The target was protein YhfA from Chloroflexota, possibly a single domain of it, with the sequence: MSEHIKSAHLVWEGKGLAFRAIGGSGYQIRFDNPPGPGSASPMELVAFASAGCTASDVISILQKKQQQVVEFEVNVLGIRAAEHPQVFTEIDLEFVFTGHQIDPKAVERSIELSLTKYCSVNLMLEKAVKIKHRYRIIEVEAV

The starting binder was a 113-residue nanobody (VHH), with the sequence: DVQLVESGGGLVQPGGSLRLSCAASESLFSARAWAWYRQGPGEQRELVAVITAGDTTRYADSVKGRFTISRDNAKNMVYLLMSNLRPEDTAVYYCNRIRREPWGQGTQVTVSS

Structure prediction before any mutation:
């Protein structure tokens, strides 16, 4: 029962639109509107969740495939509807790999497996948001 | 959003040593891999050394055993310690996030016989 539940607790700071939040893991974050260096907006967290969930799957799969990844990053763009309440209509994920002889087919397979089978966040979001992806591989010269 | 300032170059005799420094204005410095490149007169820029976020290092064969790349995450600095320098090491040296814009102006190393 508890293994199927995620929890969070938010407390209003008593002024403005700021909240302190703590997740079930104990990790703390601050919400605000507008967000700043020490706070996030809810829509930013949706973008983080989309990218973070798939990125974790991808790097795990590539490590199992013994791909020599030197650096890995994900760029996320969330496109909002023009009309209120300006929901995400599209999330564009760009996966950027830097490494030694990374196999493009392994990259493509890892992204496909995440987006179709393992990433609970994007499988949930895709029911309302178009999830697009692309990748690029930067080769570190042989030394 | 990234600024790179290389320093520490100069004129040195064969067999000498120099330590190059790179100040990198990068908000995610500790999570990045960093590299040194060099470009000799009329030559293409070539990779010299790489250090990963996990501190694994790799070197071009021409410098292996003579050069050491290192990093200081607290100061956002990348270093290249060059020992037993040879005339063919003469070049402008650049630090970089592995073939990403922007590039710094580099620092000149001249090994004069």
């Amino acid at each position: 029962m508890s293994e199927h539940i995620k929890s969070a607790h938010l407390v209003w700071e008593g002024k403005g639109l700021a909240f302190r939040a703590i997740g079930g893991s104990g990790y703390q974050i601050r919400f605000d509107n507008p967000p700043g260096p020490g706070s996030a907006s809810p829509m930013e967290l949706v973008a983080f969740a989309s990218a973070g969930c798939t990125a974790s799957d991808v790097i795990s799969i590539l490590q199992k495939k013994q791909q020599q990844v030197v650096e890995f990053e994900v760029n996320v763009l969330g496109i909002r509807a023009a009309e209120h309440p300006q929901v995400f209509t599209e999330i564009d994920l760009e996966f950027v790999f830097t490494g030694h002889q990374i196999d493009p087919k392994a990259v493509e397979r890892s992204i496909e497996l995440s987006l179709t089978k393992y990433c609970s966040v994007n499988l949930m979001l895709e029911k309302a948001v178009k999830i697009k992806h692309r990748y690029r591989i930067i080769e570190v010269e042989a030394v | 959003d990234v600024q790179l300032v290389e320093s520490g170059g100069g004129l040195v005799q064969p067999g000498g040593s120099l330590r190059l420094s790179c100040a990198a204005s990068e908000s995610l410095f500790s999570a990045r891999a960093w590299a040194w490149y060099r470009q000799g007169p009329g030559e293409q820029r070539e990779l010299v050394a790489v250090i990963t976020a996990g501190d694994t290092t790799r070197y071009a064969d021409s410098v292996k055993g003579r050069f050491t790349i290192s990093r200081d995450n607290a100061k956002n600095m990348v270093y290249l310690l060059m020992s037993n320098l040879r005339p063919e090491d003469t070049a402008v040296y650049y630090c970089n996030r592995i073939r990403r814009e922007p590039w710094g102006q580099g620092t000149q190393v001249t090994v004069s016989s």

Residues are numbered sequentially along each chain, so the nanobody positions do not follow an antibody numbering scheme. Every structure and every effect on binding described here was computed rather than measured.

The site on the target combined β-strand residues, including E71, E73 and T98, with V140, E141 and V143 in a loop at the C-terminus. The nanobody met this acidic surface with several arginines. R32 in CDR1 and R97 in CDR3 each formed salt bridges with target E71 and E73, while binder A33 made a backbone hydrogen bond to E71. Further along CDR3, I98 packed against target T98 and V140, R99 paired with target E141, and R100 paired with target E73 and hydrogen-bonded to T98. Framework residue L47 lay against target E141 and V143, and R58 in CDR2 rested on V143. Each mutation below was made in the nanobody, on the best design so far, and was compared with that design.

The first mutant, R32→K in CDR1, was computed to be strongly unfavorable. The arginine had formed salt bridges with target E71 and E73, but with lysine the complex could not be modelled with confidence. Both side chains are positive, so charge alone was evidently not enough. Lysine ends in a compact ammonium group, and it may have been a poor substitute for the broad, flat guanidinium group of arginine. The starting design was retained.

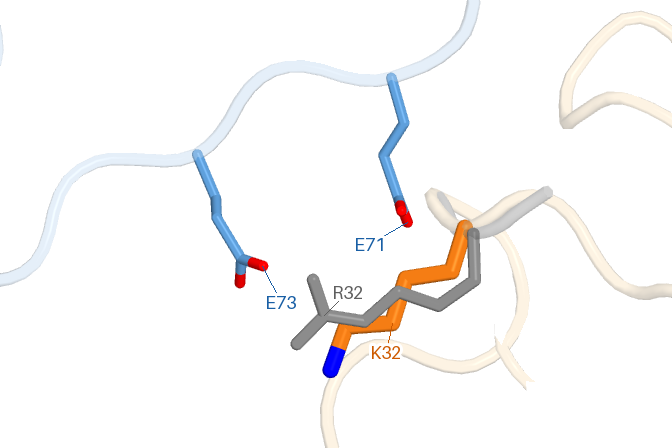
R32→K beside target E71 and E73, with the old side chain in gray, the new one in orange and the target's residues in blue. Throughout, dashed lines are the polar contacts of just the one model drawn; a bond that most other predictions lack is treated as absent in the text.

In CDR3, R99→K was computed to be favorable. The salt bridge to target E141 disappeared, and the lysine instead packed against target I138 and hydrogen-bonded to the backbone of E139. An exposed ion pair often contributes little, because both partners are already well solvated by water. Contact with the nonpolar I138 and the neighboring backbone was probably the better use of this position. The K99 mutant became the best design so far.

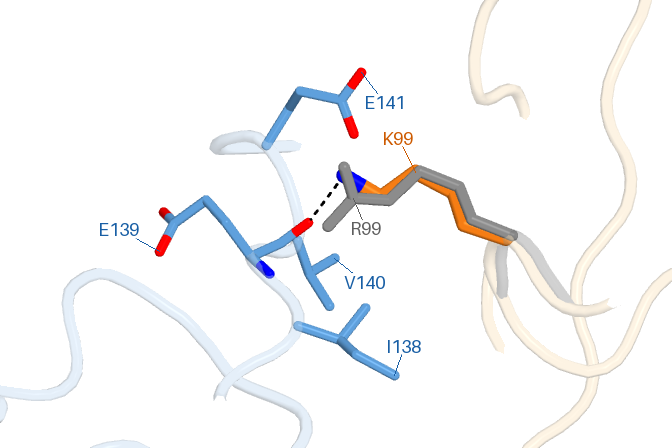
R99→K with target I138, E139, V140 and E141.

The CDR1 mutation A33→S was computed to be unfavorable. Alanine had made a backbone hydrogen bond to target E71, whereas serine hydrogen-bonded to the backbone of target V70 and lay against E71. Binder R100 also gained a salt bridge with E71. These contacts do not readily explain the result, although the added hydroxyl may have disturbed a close backbone fit. Alanine was kept.

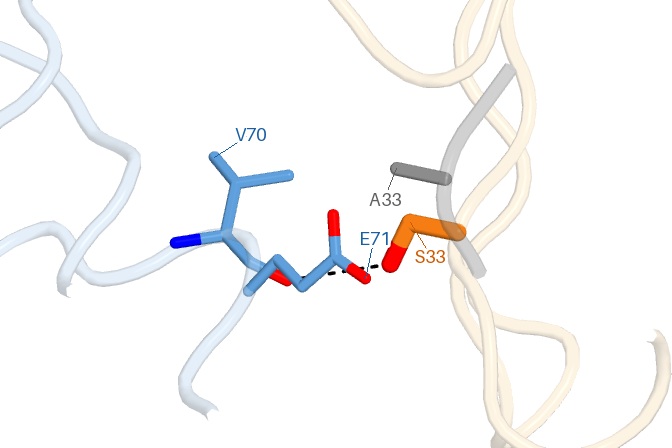
A33→S with target V70 and E71.

For R32→N in CDR1, the computed effect was strongly unfavorable. As with lysine, no reliable binding geometry emerged, so there were no new contacts to interpret. Asparagine is neutral and much shorter than arginine, and it presumably could not cover the same stretch of surface at target E71 and E73. R32 remained in place.

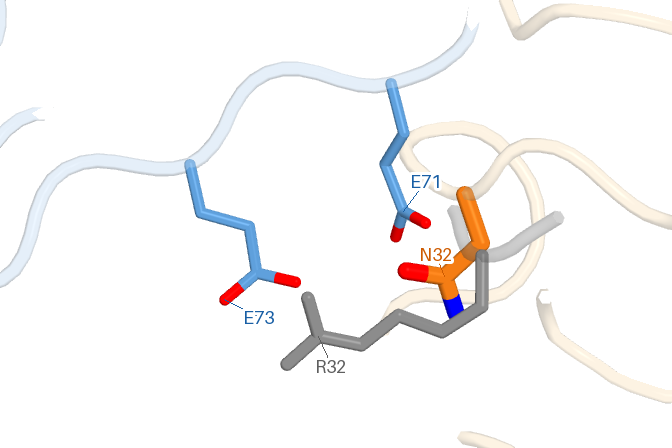
R32→N with target E71 and E73.

The mutation V50→Y in CDR2 was computed to be strongly favorable. Valine had made no consistent contact with the target. Tyrosine reached across to pack against target V70, H100 and V140, and it also hydrogen-bonded to H100. A patch made of valines and a histidine suits a side chain that offers both a large nonpolar face and a polar tip, and the ring probably filled space that valine had left empty. The best design so far now carried Y50 and K99.

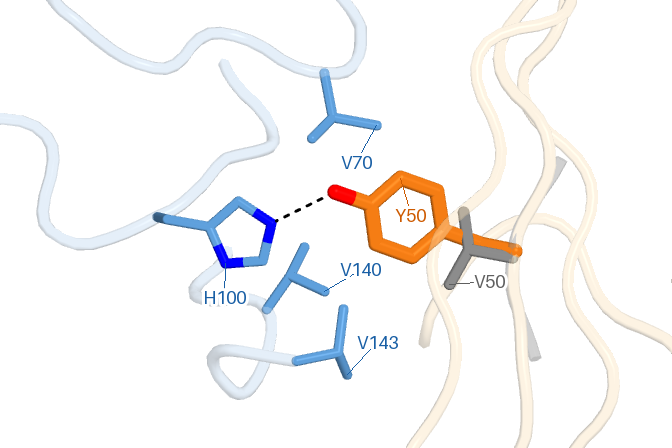
V50→Y with target V70, H100, V140 and V143.

At CDR3 position 99, K99→V was computed to be favorable. Valine gave up the lysine's hydrogen bond to the backbone of target E139, but it stayed against I138 and also packed against V140. Some neighboring contacts fell away: binder Y50 no longer packed against target V140, binder I98 left target T98, and binder R100 left target I138. The progression from arginine through lysine to valine suggested that this position benefited more from nonpolar packing than from charge, despite the glutamates nearby. V99 was carried forward with Y50.

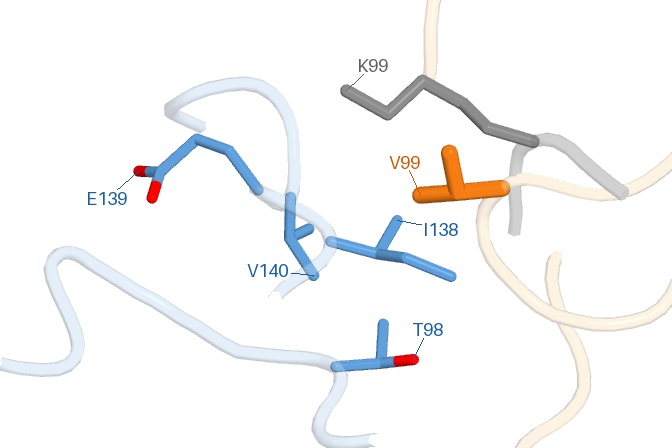
K99→V with target T98, I138, E139 and V140.

R97→Y, also in CDR3, was computed to be strongly unfavorable. The salt bridges to target E71 and E73 were lost, and the tyrosine found no lasting contact in their place. Binder R100 also lost its hydrogen bond to target T98, while binder I98 gained packing against target V70. A large neutral ring apparently could not stand in for a positive group facing the carboxylates. The mutation was not kept.

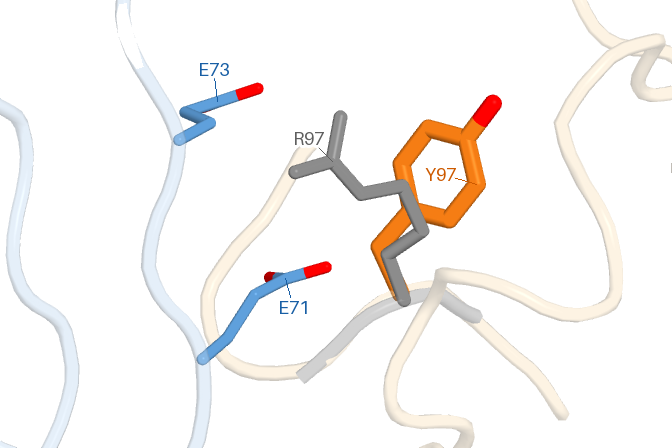
R97→Y with target E71 and E73.

The mutant R97→H was computed to be strongly unfavorable as well. Histidine did not engage the target consistently, leaving E71 and E73 without their partner at this position. Binder I98 again picked up target V70, and binder V99 lost its packing against target V140. Although often classed as basic, histidine is mostly uncharged at neutral pH and is shorter than arginine, so it probably lacked both the charge and the reach needed here. R97 was retained.

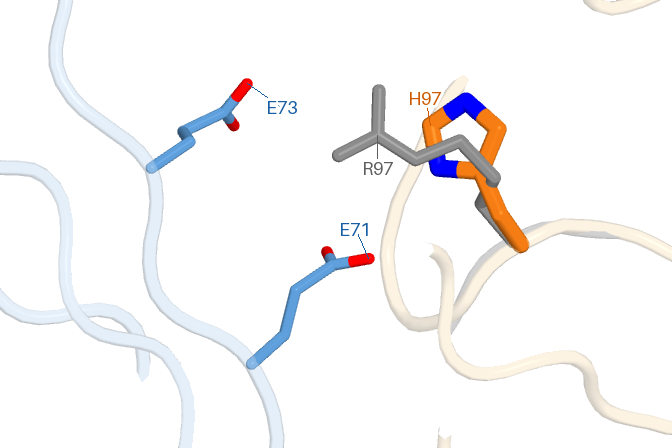
R97→H with target E71 and E73.

In CDR1, R32→Y was computed to be roughly neutral. Tyrosine packed against target E71, replacing the salt bridges to E71 and E73. A positive charge was therefore not essential at position 32, at least in this design. Arginine and tyrosine share a long reach and a flat end group, which lysine and asparagine do not combine, so shape may have been what mattered. That inference is tentative, because lysine and asparagine were tested before Y50 was present to support the interface. With no clear gain, the best design so far kept R32.

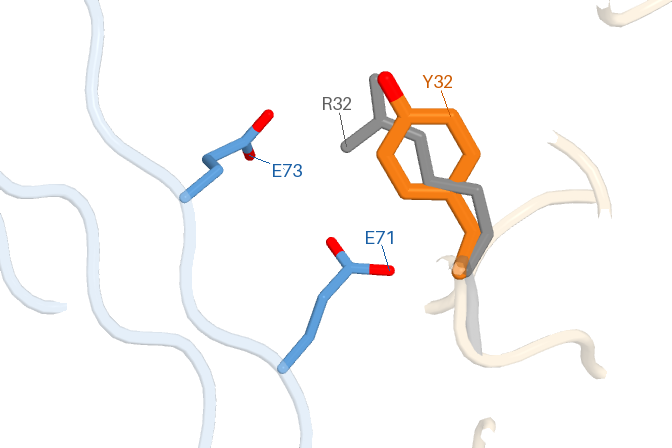
R32→Y with target E71 and E73.

The CDR3 mutation R100→G was computed to be unfavorable. In the best design so far, this arginine formed salt bridges with target E71 and E73 and a hydrogen bond with target T98, and glycine maintained no contact at all. In addition, binder R97 lost its salt bridge to target E73 and binder V99 slipped off target V140, although binder I98 gained contact with target V70. Removing the side chain and making the backbone more flexible may together have loosened the loop. The arginine stayed.

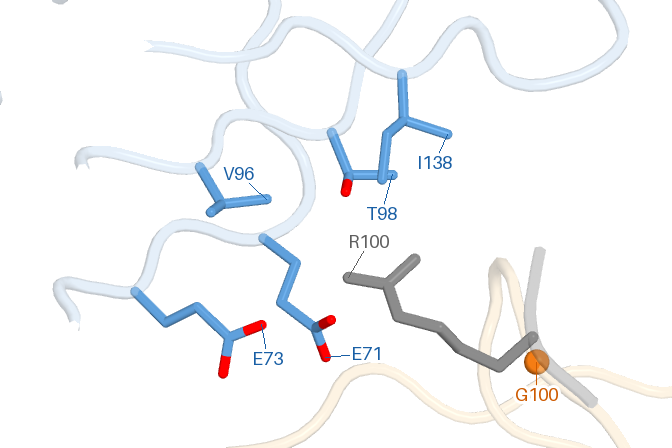
R100→G with target E71, E73, V96, T98 and I138.

For T52→I in CDR2, the computed effect was unfavorable. Threonine only grazed target V70, and isoleucine did no more. A larger hydrophobic residue next to a valine thus produced no extra packing, and the contacts leave the decline unexplained. Threonine was retained.

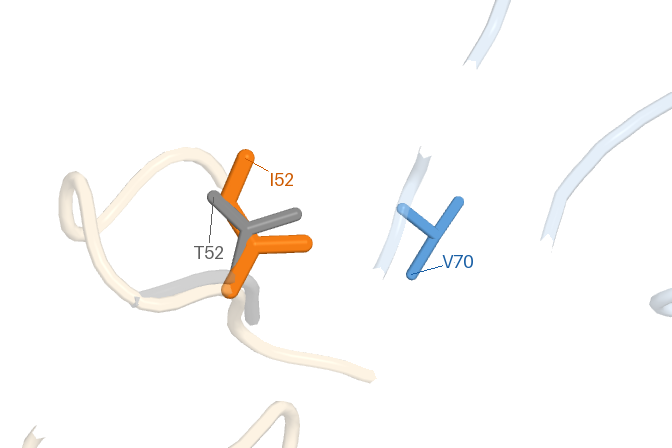
T52→I with target V70.

In CDR3, R97→N was computed to be strongly unfavorable. Asparagine made no persistent contact where arginine had bridged to target E71 and E73. Binder V99 also lost target V140, and binder R100 lost its hydrogen bond to target T98. Aromatic, weakly basic and small polar replacements had now all been costly, which suggested that position 97 needed a long, positively charged side chain. Each also altered the contacts of neighboring residues, so R97, which was kept, may have helped to position CDR3.

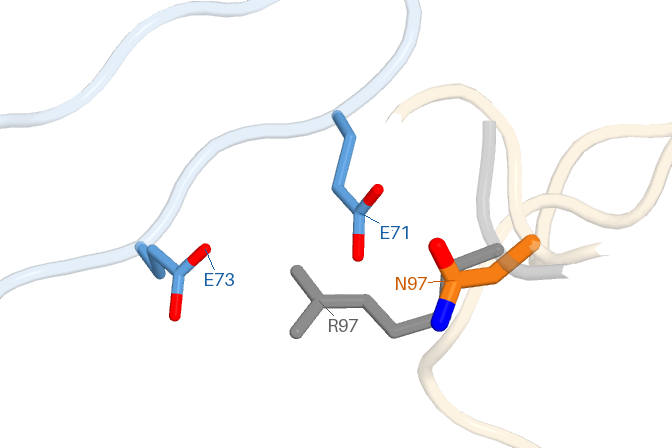
R97→N with target E71 and E73.

Y50→L in CDR2 was computed to be strongly unfavorable. The packing against target V70 and H100 and the hydrogen bond to H100 were lost, and leucine only brushed target V140 and V143. Binder I98 regained target T98, but binder V99 no longer packed against target V140. Hydrophobicity alone appeared insufficient, since leucine has neither the length of tyrosine nor its hydroxyl. The mutation was discarded.

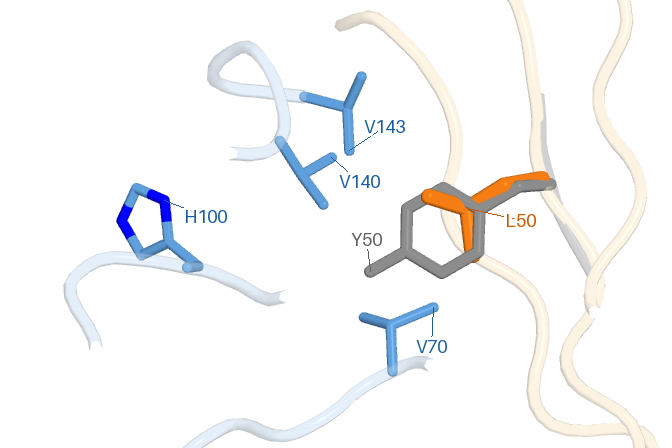
Y50→L with target V70, H100, V140 and V143.

The computed effect of Y50→Q at the same CDR2 position was strongly unfavorable. Glutamine made only glancing contact with target V70, H100 and V140 and did not reproduce the hydrogen bond to H100. The contacts of binder I98 and V99 changed as they had with leucine. A flexible polar side chain could approach the patch, but it probably lacked the broad, rigid surface needed to settle against it. Y50 stayed.

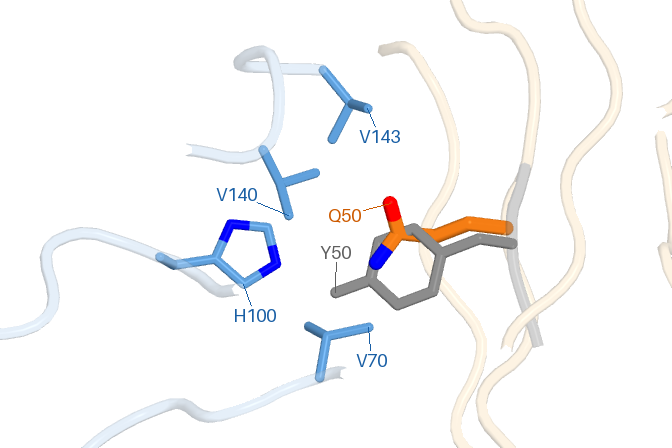
Y50→Q with target V70, H100, V140 and V143.

The CDR2 mutant Y50→N was computed to be strongly unfavorable too. The shorter amide lost contact with target V70 and H100 and merely skimmed V140. Once more, binder I98 gained target T98 while binder V99 lost target V140. Together with valine, leucine and glutamine, this result pointed to a need for the size and reach of tyrosine, which was kept. No other aromatic residue was tried here, so the contributions of the ring and the hydroxyl could not be separated.

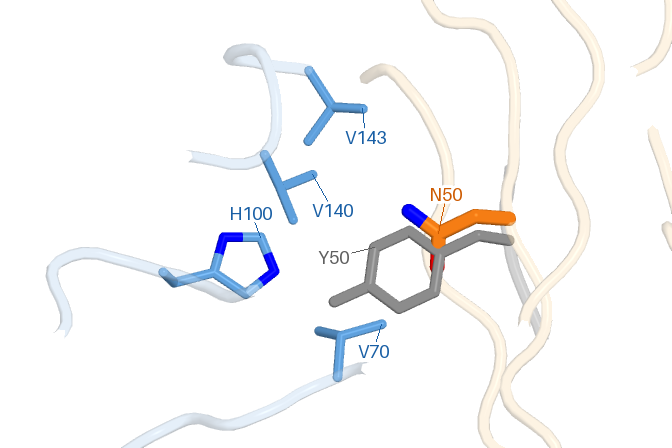
Y50→N with target V70, H100, V140 and V143.

The best design overall was V50→Y/R99→V. Relative to the starting nanobody, this combination was computed to be strongly favorable, and its interface was predicted with confidence.

Its sequence was: DVQLVESGGGLVQPGGSLRLSCAASESLFSARAWAWYRQGPGEQRELVAYITAGDTTRYADSVKGRFTISRDNAKNMVYLLMSNLRPEDTAVYYCNRIVREPWGQGTQVTVSS

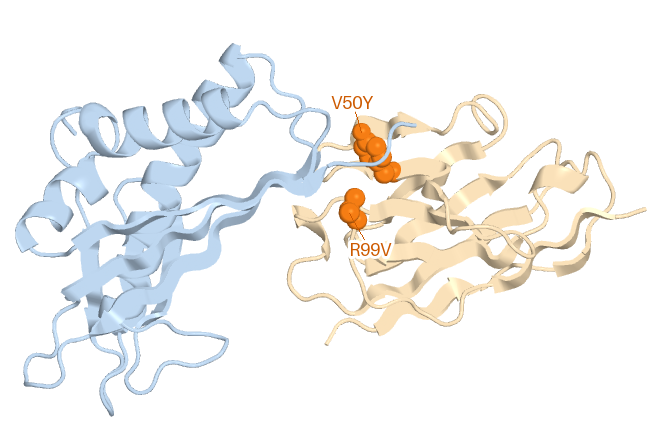
The whole final complex, with the target in pale blue, the binder in pale orange and the side chains that differ from the start as orange spheres.

For this target, the predictions favored a binder that combined positive charge at E71 and E73 with close packing on the surface formed by V70, H100, I138 and V140. On the binder, R97 was the clearest charged anchor, supported by R100, which also hydrogen-bonded to target T98. Position 32 accepted arginine or tyrosine, suggesting a preference for a long side chain with a flat end. Position 50 called for tyrosine, packed against target V70 and H100 and hydrogen-bonded to the histidine, and position 99 did best with a compact hydrophobic residue against target I138 and V140. Binder I98 on target V140 and binder L47 on target E141 and V143 completed the modelled interface, although neither was varied. The predictions argued against neutral replacements for binder R97, glycine at 100, lysine or asparagine at 32, smaller nonaromatic residues at 50, serine at 33 and isoleucine at 52. They also gave no reason to preserve the salt bridge from binder position 99 to target E141.